Student: How does a nanobody grip a strand surface where exposed hydrophobic side chains lie among charged ones? The target is a bacterial lysozyme inhibitor.

Target sequence: MKKTFALAAMMAAIAPNLASAADEMIQTKYACEGGKTLDVVYVGDYAVMLQMDELVPLKRAKSASGVRYISASKNYTYELWGKGNDMNLSTHDGGKEQTVLSSCKP

Starting nanobody: EVQLVESGGGLVQPGGSLTLSCAASGFSVSTYVMAWYRQAPGKKRELVAGIIFGGLKLYMDSVKGRFTISRDNAKNSVYLQMNSLRAEDTAVYYCAALAVEPDDSSYWGQGTLVTVSS

Predicted starting complex, target first:
Amino acid sequence: MKKTFALAAMMAAIAPNLASAADEMIQTKYACEGGKTLDVVYVGDYAVMLQMDELVPLKRAKSASGVRYISASKNYTYELWGKGNDMNLSTHDGGKEQTVLSSCKP
Amino acid sequence: EVQLVESGGGLVQPGGSLTLSCAASGFSVSTYVMAWYRQAPGKKRELVAGIIFGGLKLYMDSVKGRFTISRDNAKNSVYLQMNSLRAEDTAVYYCAALAVEPDDSSYWGQGTLVTVSS
């Protein structure tokens, strides 16, 4: 649940208080198709997931609808994307997309 | 120029303690996801612990309760306190700065050897 006082609308907030009003940490454990799971921590415009024994930082990116987070890399990237409570994880290798996890729900 | 320099490795007996340090230059540790990895002989490199923005600390199950990651933004450094060390903790430990922005690179130190032996 999001409390809005917060910082979304009131960015005149004093710098020492910005984090508590703007950046709520949200931990989500997803259940995905095929009995697979995915753990993600969301903080502001960023996310960090644990994937294949690696920490993978992601940043929110522009999306026409829903949400989209992408990892840093020129050659191989993860994309966590979806709408509402239905998320998917894909990889992009040289522009070719492959789905890694699908139908991930809290 | 970006550098990560690990220190603090050495030989220690089972049950002992060590503190690893990772000094960063060329970037701020507060803007990266910082992590410790380790690689034992003949094994794949594995994540040990991470500290993300906002200060959240993450530990793999094999080290929970024994290891503590911390960050000192004023010294631009990250630490790994290792307690109750076991033989299976023997490895080269690497500090990593994991890129958050798509156009940034991740950085790795050269590693520091920890040997846990009688």

Tutor: It has to cover nonpolar surface while leaving charges with water or a partner. All structures and outcomes here are computed rather than measured, and binding changes reflect how a structure prediction model rates each variant's interface. Each variant is compared with the template, the best design so far.

Student: What do Phe53→Met and Gly54→Arg do in the binder's CDR2?

Tutor: Together they are predicted to stabilize the complex, and this variant becomes the template. Met53 keeps the ring's contacts with target Val43 and Val48 but loses Tyr46. Where glycine had no lasting contact, Arg54 meets target Val43 and forms a salt bridge with Glu24. That pairing may help, though neither swap is tested alone.

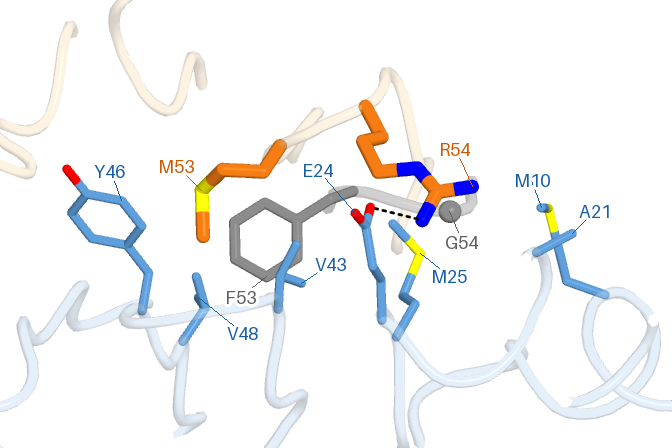
Phe53→Met and Gly54→Arg, with old side chains gray, new ones orange, and target residues including Glu24, Val43, Tyr46 and Val48 blue. Each close-up shows one of several predicted models, with close polar atoms joined by dashes; some don't hold up in repeat predictions, and the text doesn't count them.

Student: And Val100→Ile with Glu101→Ser, in CDR3?

Tutor: The pair is predicted to destabilize the complex. Ile100 adds target Pro57 to valine's contact with Tyr46, but serine gives up glutamate's hydrogen bond to target Tyr46 and salt bridge with Lys59. The polar losses probably outweigh the extra packing.

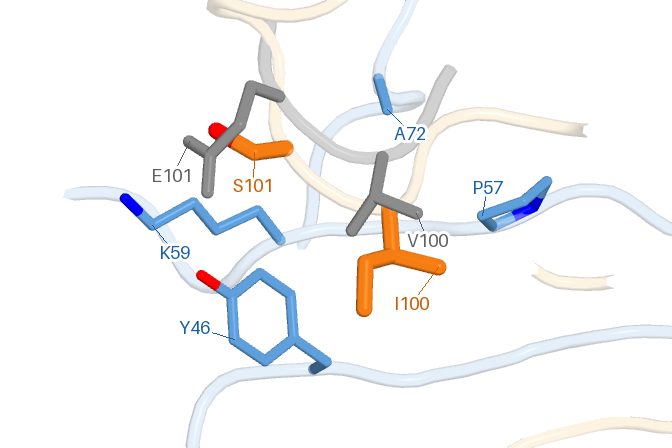
Val100→Ile and Glu101→Ser near target Tyr46, Pro57 and Lys59.

Student: What about Pro102→Ala next door?

Tutor: Predicted stability is essentially unchanged, so the template stays. Proline only grazes target Lys59 and Ala72, and alanine still brushes Ala72, so little seems lost.

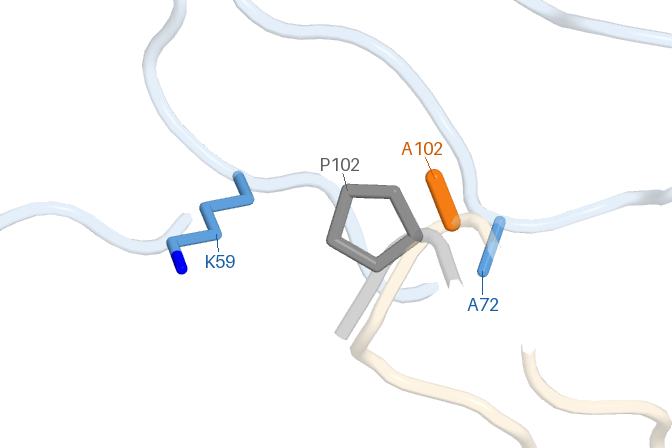
Pro102→Ala beside target Lys59 and Ala72.

Student: How does Leu58→Asp fare in CDR2?

Tutor: It is predicted to destabilize the complex. Leucine lightly touches target Leu55, whereas aspartate puts a charge near Leu50 and Leu55, probably a poor match. The binder's framework also loses Tyr37's hydrogen bond to the target Leu55 backbone and Arg45's salt bridge with target Glu54.

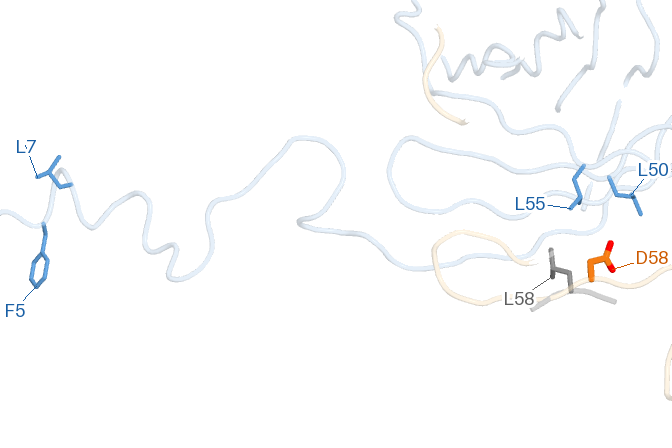
Leu58→Asp near target Leu50 and Leu55.

Student: And Asp104→Phe in CDR3?

Tutor: The prediction is a destabilized complex. The ring rests on target Ala72, which aspartate only skims, but contacts rearrange elsewhere. Binder Tyr37 loses its backbone hydrogen bond and binder Val100 leaves target Tyr46, which may cost more than the new contacts repay.

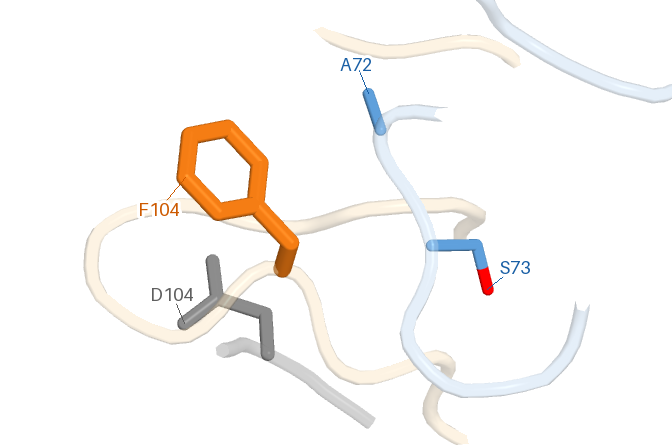
Asp104→Phe beside target Ala72 and Ser73.

Student: What happens with Leu56→Ser in CDR2?

Tutor: This swap is predicted to destabilize the complex. Both residues contact target Met25, but small, polar serine presumably covers it less well. The framework's bonds from Tyr37 to the target backbone and from Arg45 to target Glu54 also go.

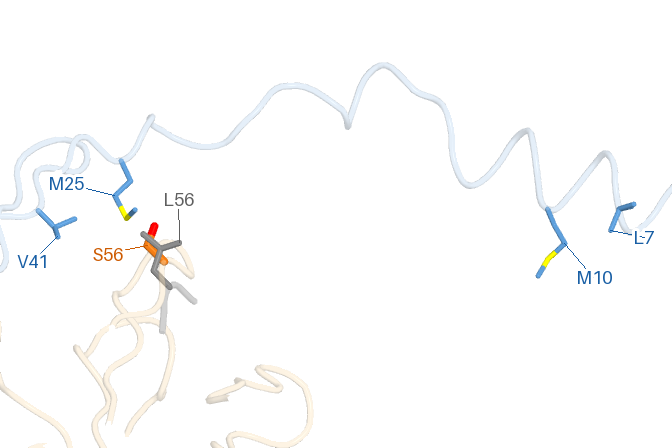
Leu56→Ser near target Met25 and Val41.

Student: Suppose Arg54→Gln comes with Glu101→Leu?

Tutor: Predicted stability holds about level, and neither is kept. Both residues lose their salt bridges, yet Gln54 hydrogen-bonds to target Tyr46, as glutamate did, and Leu101 still lies against target Lys59. These contacts may compensate.

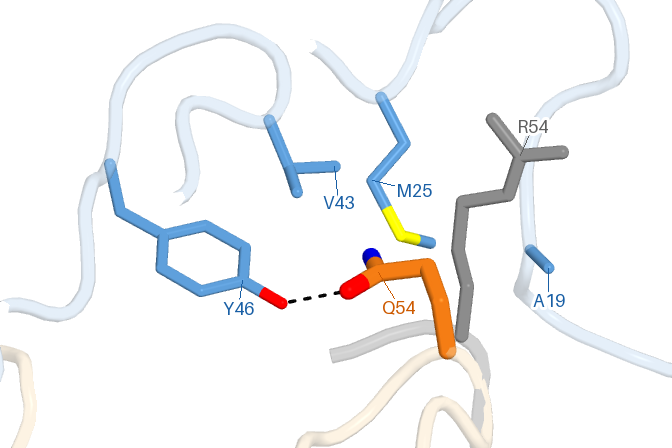
Arg54→Gln near target Val43 and Tyr46, with the old binder laid onto the new pose.

Student: What of Leu56→Trp with Leu98→Tyr in CDR3?

Tutor: They are predicted to destabilize the complex greatly. In the template, Leu56 covers target Met25, and Leu98 covers target Leu55 and Pro57. The larger rings may not fit, but the variant's placement is too uncertain to read contacts from.

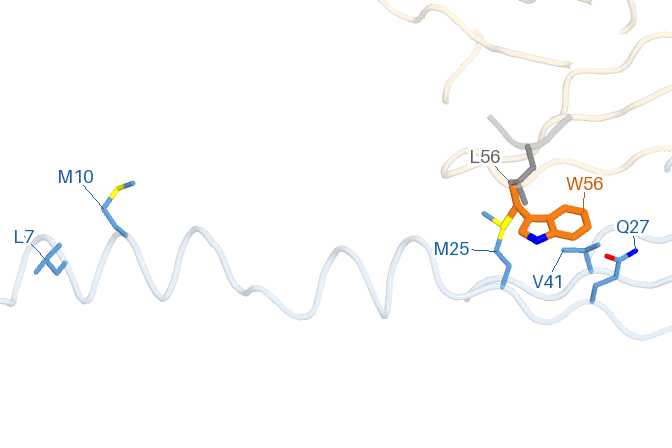
Leu56→Trp with target Met25, Gln27 and Val41.

Student: And Asp104→Gln?

Tutor: It makes no appreciable predicted difference, so aspartate stays. Its faint contacts with target Ala72 and Lys74 seem dispensable, since glutamine finds no regular partner.

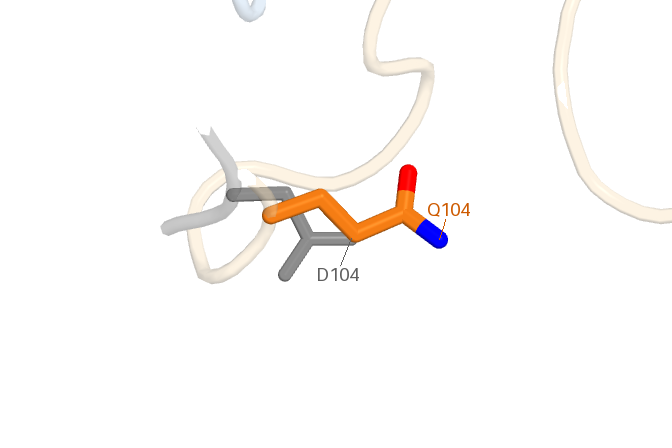
Asp104→Gln, with no target residue close enough to draw.

Student: What if Leu56→Trp is paired with Glu101→Ile?

Tutor: That is predicted to destabilize the complex. Tryptophan reaches beyond target Met25 to Gln27 and Val41, but isoleucine loses glutamate's bonds to target Tyr46 and Lys59, and the binder shifts. Either swap could be responsible.

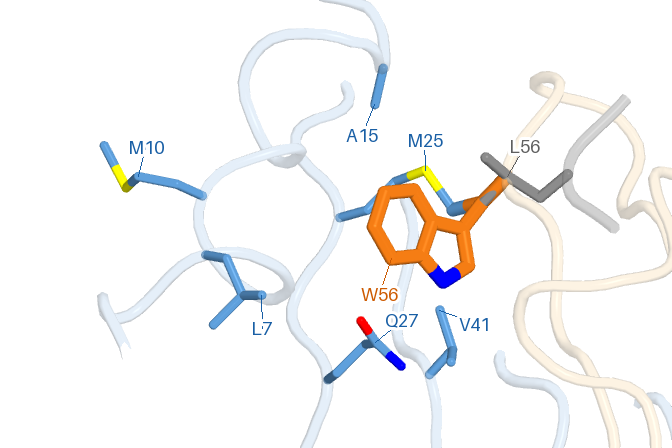
Leu56→Trp beside target Met25, Gln27 and Val41.

Student: How about Val29→Ile in CDR1?

Tutor: It is predicted to stabilize the complex and joins the template. Neither side chain holds a target contact, and binder Met53 and Met60 each lose some packing, so the contacts don't explain the gain.

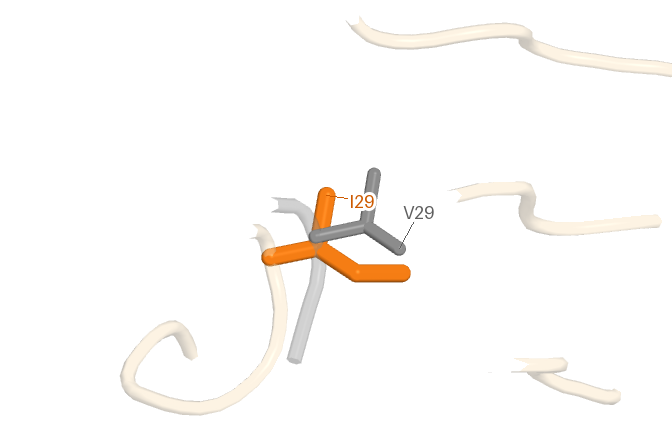
Val29→Ile, with no target residue within drawing range.

Student: And Leu56→Gly with Ala99→Thr in CDR3?

Tutor: A large destabilization is predicted. In this template Leu56 lies across target Met25, Gln27 and Val41, while glycine hardly reaches Met25. Binder position 99 skims target Pro57 and Ala72 either way, so the missing leucine is the likelier cause.

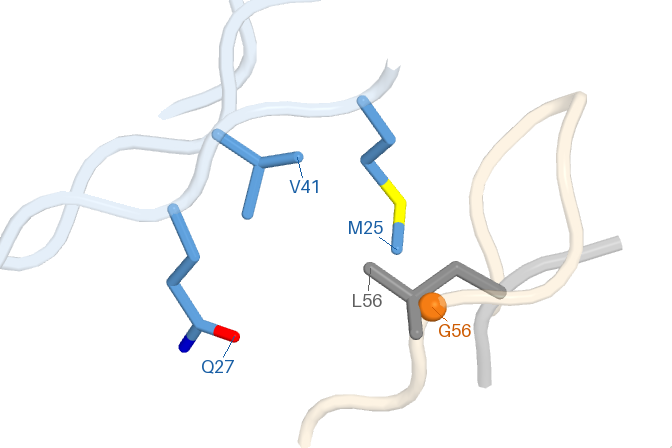
Leu56→Gly near target Met25, Gln27 and Val41.

Student: What do Lys57→Thr in CDR2 and Val100→Phe do?

Tutor: They leave predicted stability about where it is, and neither is carried forward. Binder position 57 stays off the target. Phe100 adds target Val48 to Tyr46 and Pro57, but binder Tyr37 loses its backbone hydrogen bond, perhaps cancelling the benefit.

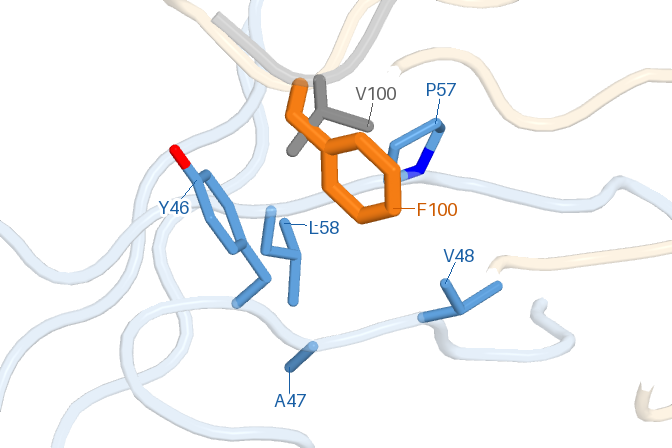
Val100→Phe among target Tyr46, Val48 and Pro57.

Student: And Leu56→Val with Leu98→Ile?

Tutor: These are predicted to destabilize the complex severely. Val56 keeps target Met25 but trades Gln27 and Val41 for Val43, while Ile98 keeps target Pro57 and loses Leu55. Both remain hydrophobic, which suggests that reach and branching matter.

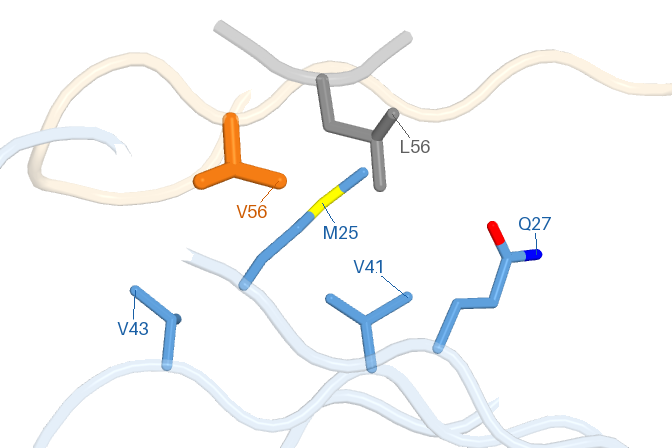
Leu56→Val with target Met25, Gln27, Val41 and Val43.

Student: What about Arg54→Leu?

Tutor: Leucine is predicted to destabilize the complex. Arginine here lies against target Asp23 and Val43, and leucine exchanges Asp23 for Met25. A polar tip probably suits this acidic edge better.

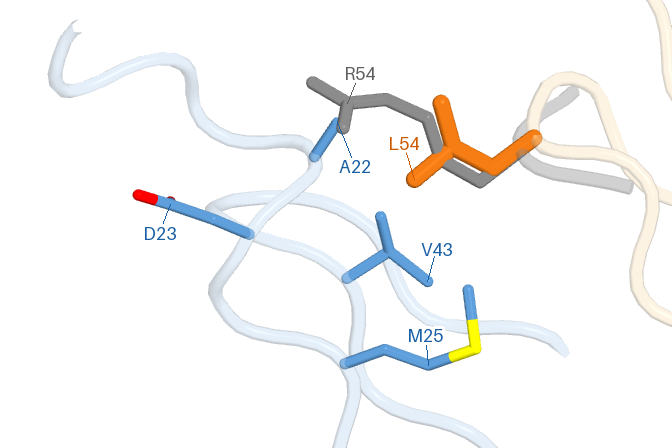
Arg54→Leu near target Asp23, Met25 and Val43.

Student: How do Glu101→Lys and Pro102→Leu fare?

Tutor: The complex is predicted to be strongly destabilized. Both positions leave target Lys59 for Ala72, which lysine only brushes. The salt bridge is gone, and like charges may repel, though the proline swap could contribute.

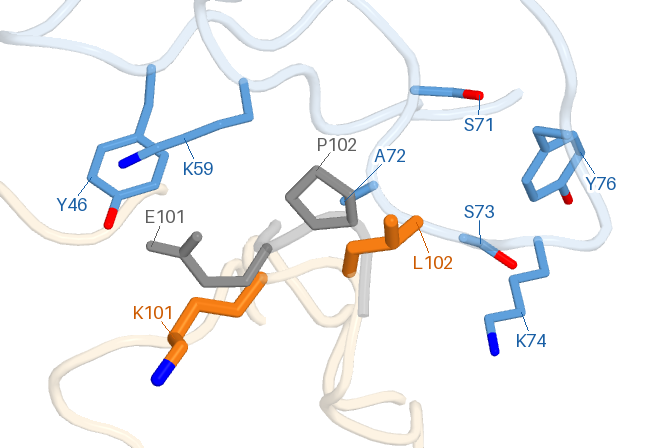
Glu101→Lys and Pro102→Leu near target Tyr46, Lys59 and Ala72.

Student: And Ile52→Leu in CDR2?

Tutor: It is predicted to destabilize the complex. Both isomers contact target Val48, but binder Leu56 loses target Val41, so moving the branch may disturb neighbouring packing.

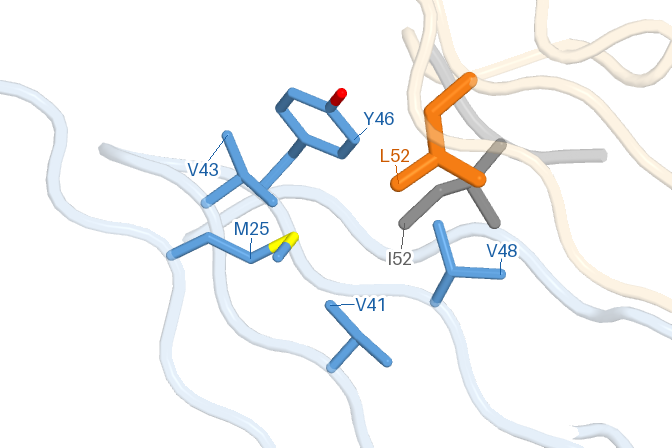
Ile52→Leu near target Val41 and Val48.

Student: What about Ala99→Ile with Pro102→Trp?

Tutor: This variant is predicted to destabilize the complex sharply. Ile99, like alanine, only grazes target Pro57, while Trp102 sits on target Ala72 instead of Lys59. The binder shifts and its Tyr37 loses the backbone hydrogen bond, possibly because of the added bulk.

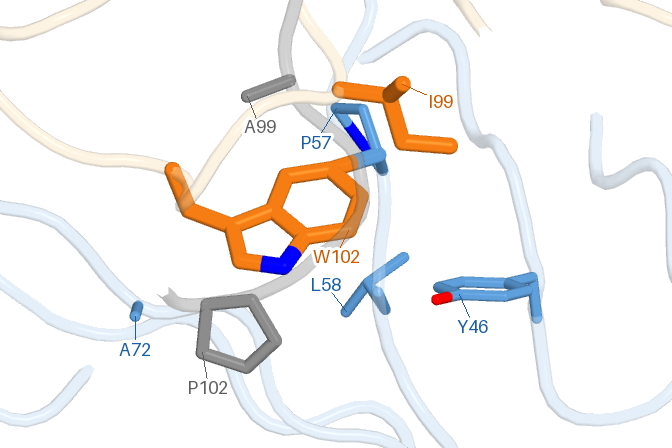
Ala99→Ile and Pro102→Trp near target Pro57 and Ala72, with the old binder laid onto the new pose.

Student: Which design comes out best overall?

Tutor: The one carrying Val29→Ile, Phe53→Met and Gly54→Arg. Its complex is predicted to be far more stable than the starting one, with moderate confidence in the interface.

Final sequence: EVQLVESGGGLVQPGGSLTLSCAASGFSISTYVMAWYRQAPGKKRELVAGIIMRGLKLYMDSVKGRFTISRDNAKNSVYLQMNSLRAEDTAVYYCAALAVEPDDSSYWGQGTLVTVSS

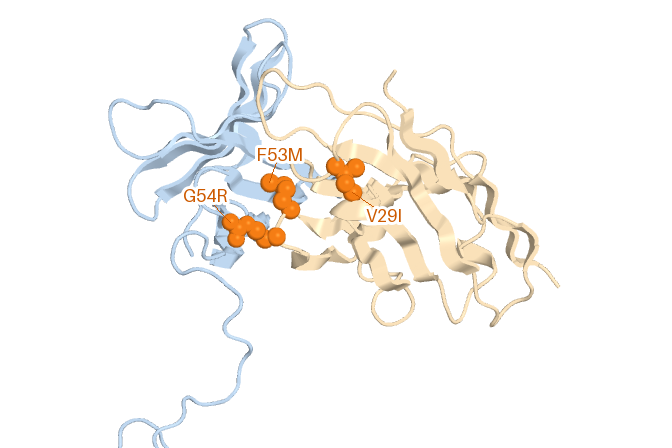
The whole final complex, target pale blue and binder pale orange, with side chains that differ from the start as orange spheres.

Student: So what does this target want from a binder?

Tutor: The predictions favor closely fitted aliphatic side chains over the strands: Ile52 on target Val48, Leu56 across target Met25, Gln27 and Val41, and Leu98 on target Leu55 and Pro57. Binder Val33, Leu47, Leu58 and Val100 extend that cover, and binder Tyr37 hydrogen-bonds to target Glu54 and the Leu55 backbone.

Around the rim, they favor a long polar residue at binder position 54 and glutamate at 101 facing target Lys59, although Gln54 with Leu101 does about as well. Away from the contacts, they prefer isoleucine at binder position 29.

They disfavor shrinking binder Leu56, rebranching Ile52, aspartate at 58 and phenylalanine at 104. On the less certain evidence of paired swaps, they also argue against replacing Leu98, placing a positive charge at 101, or adding bulk at 99 and 102.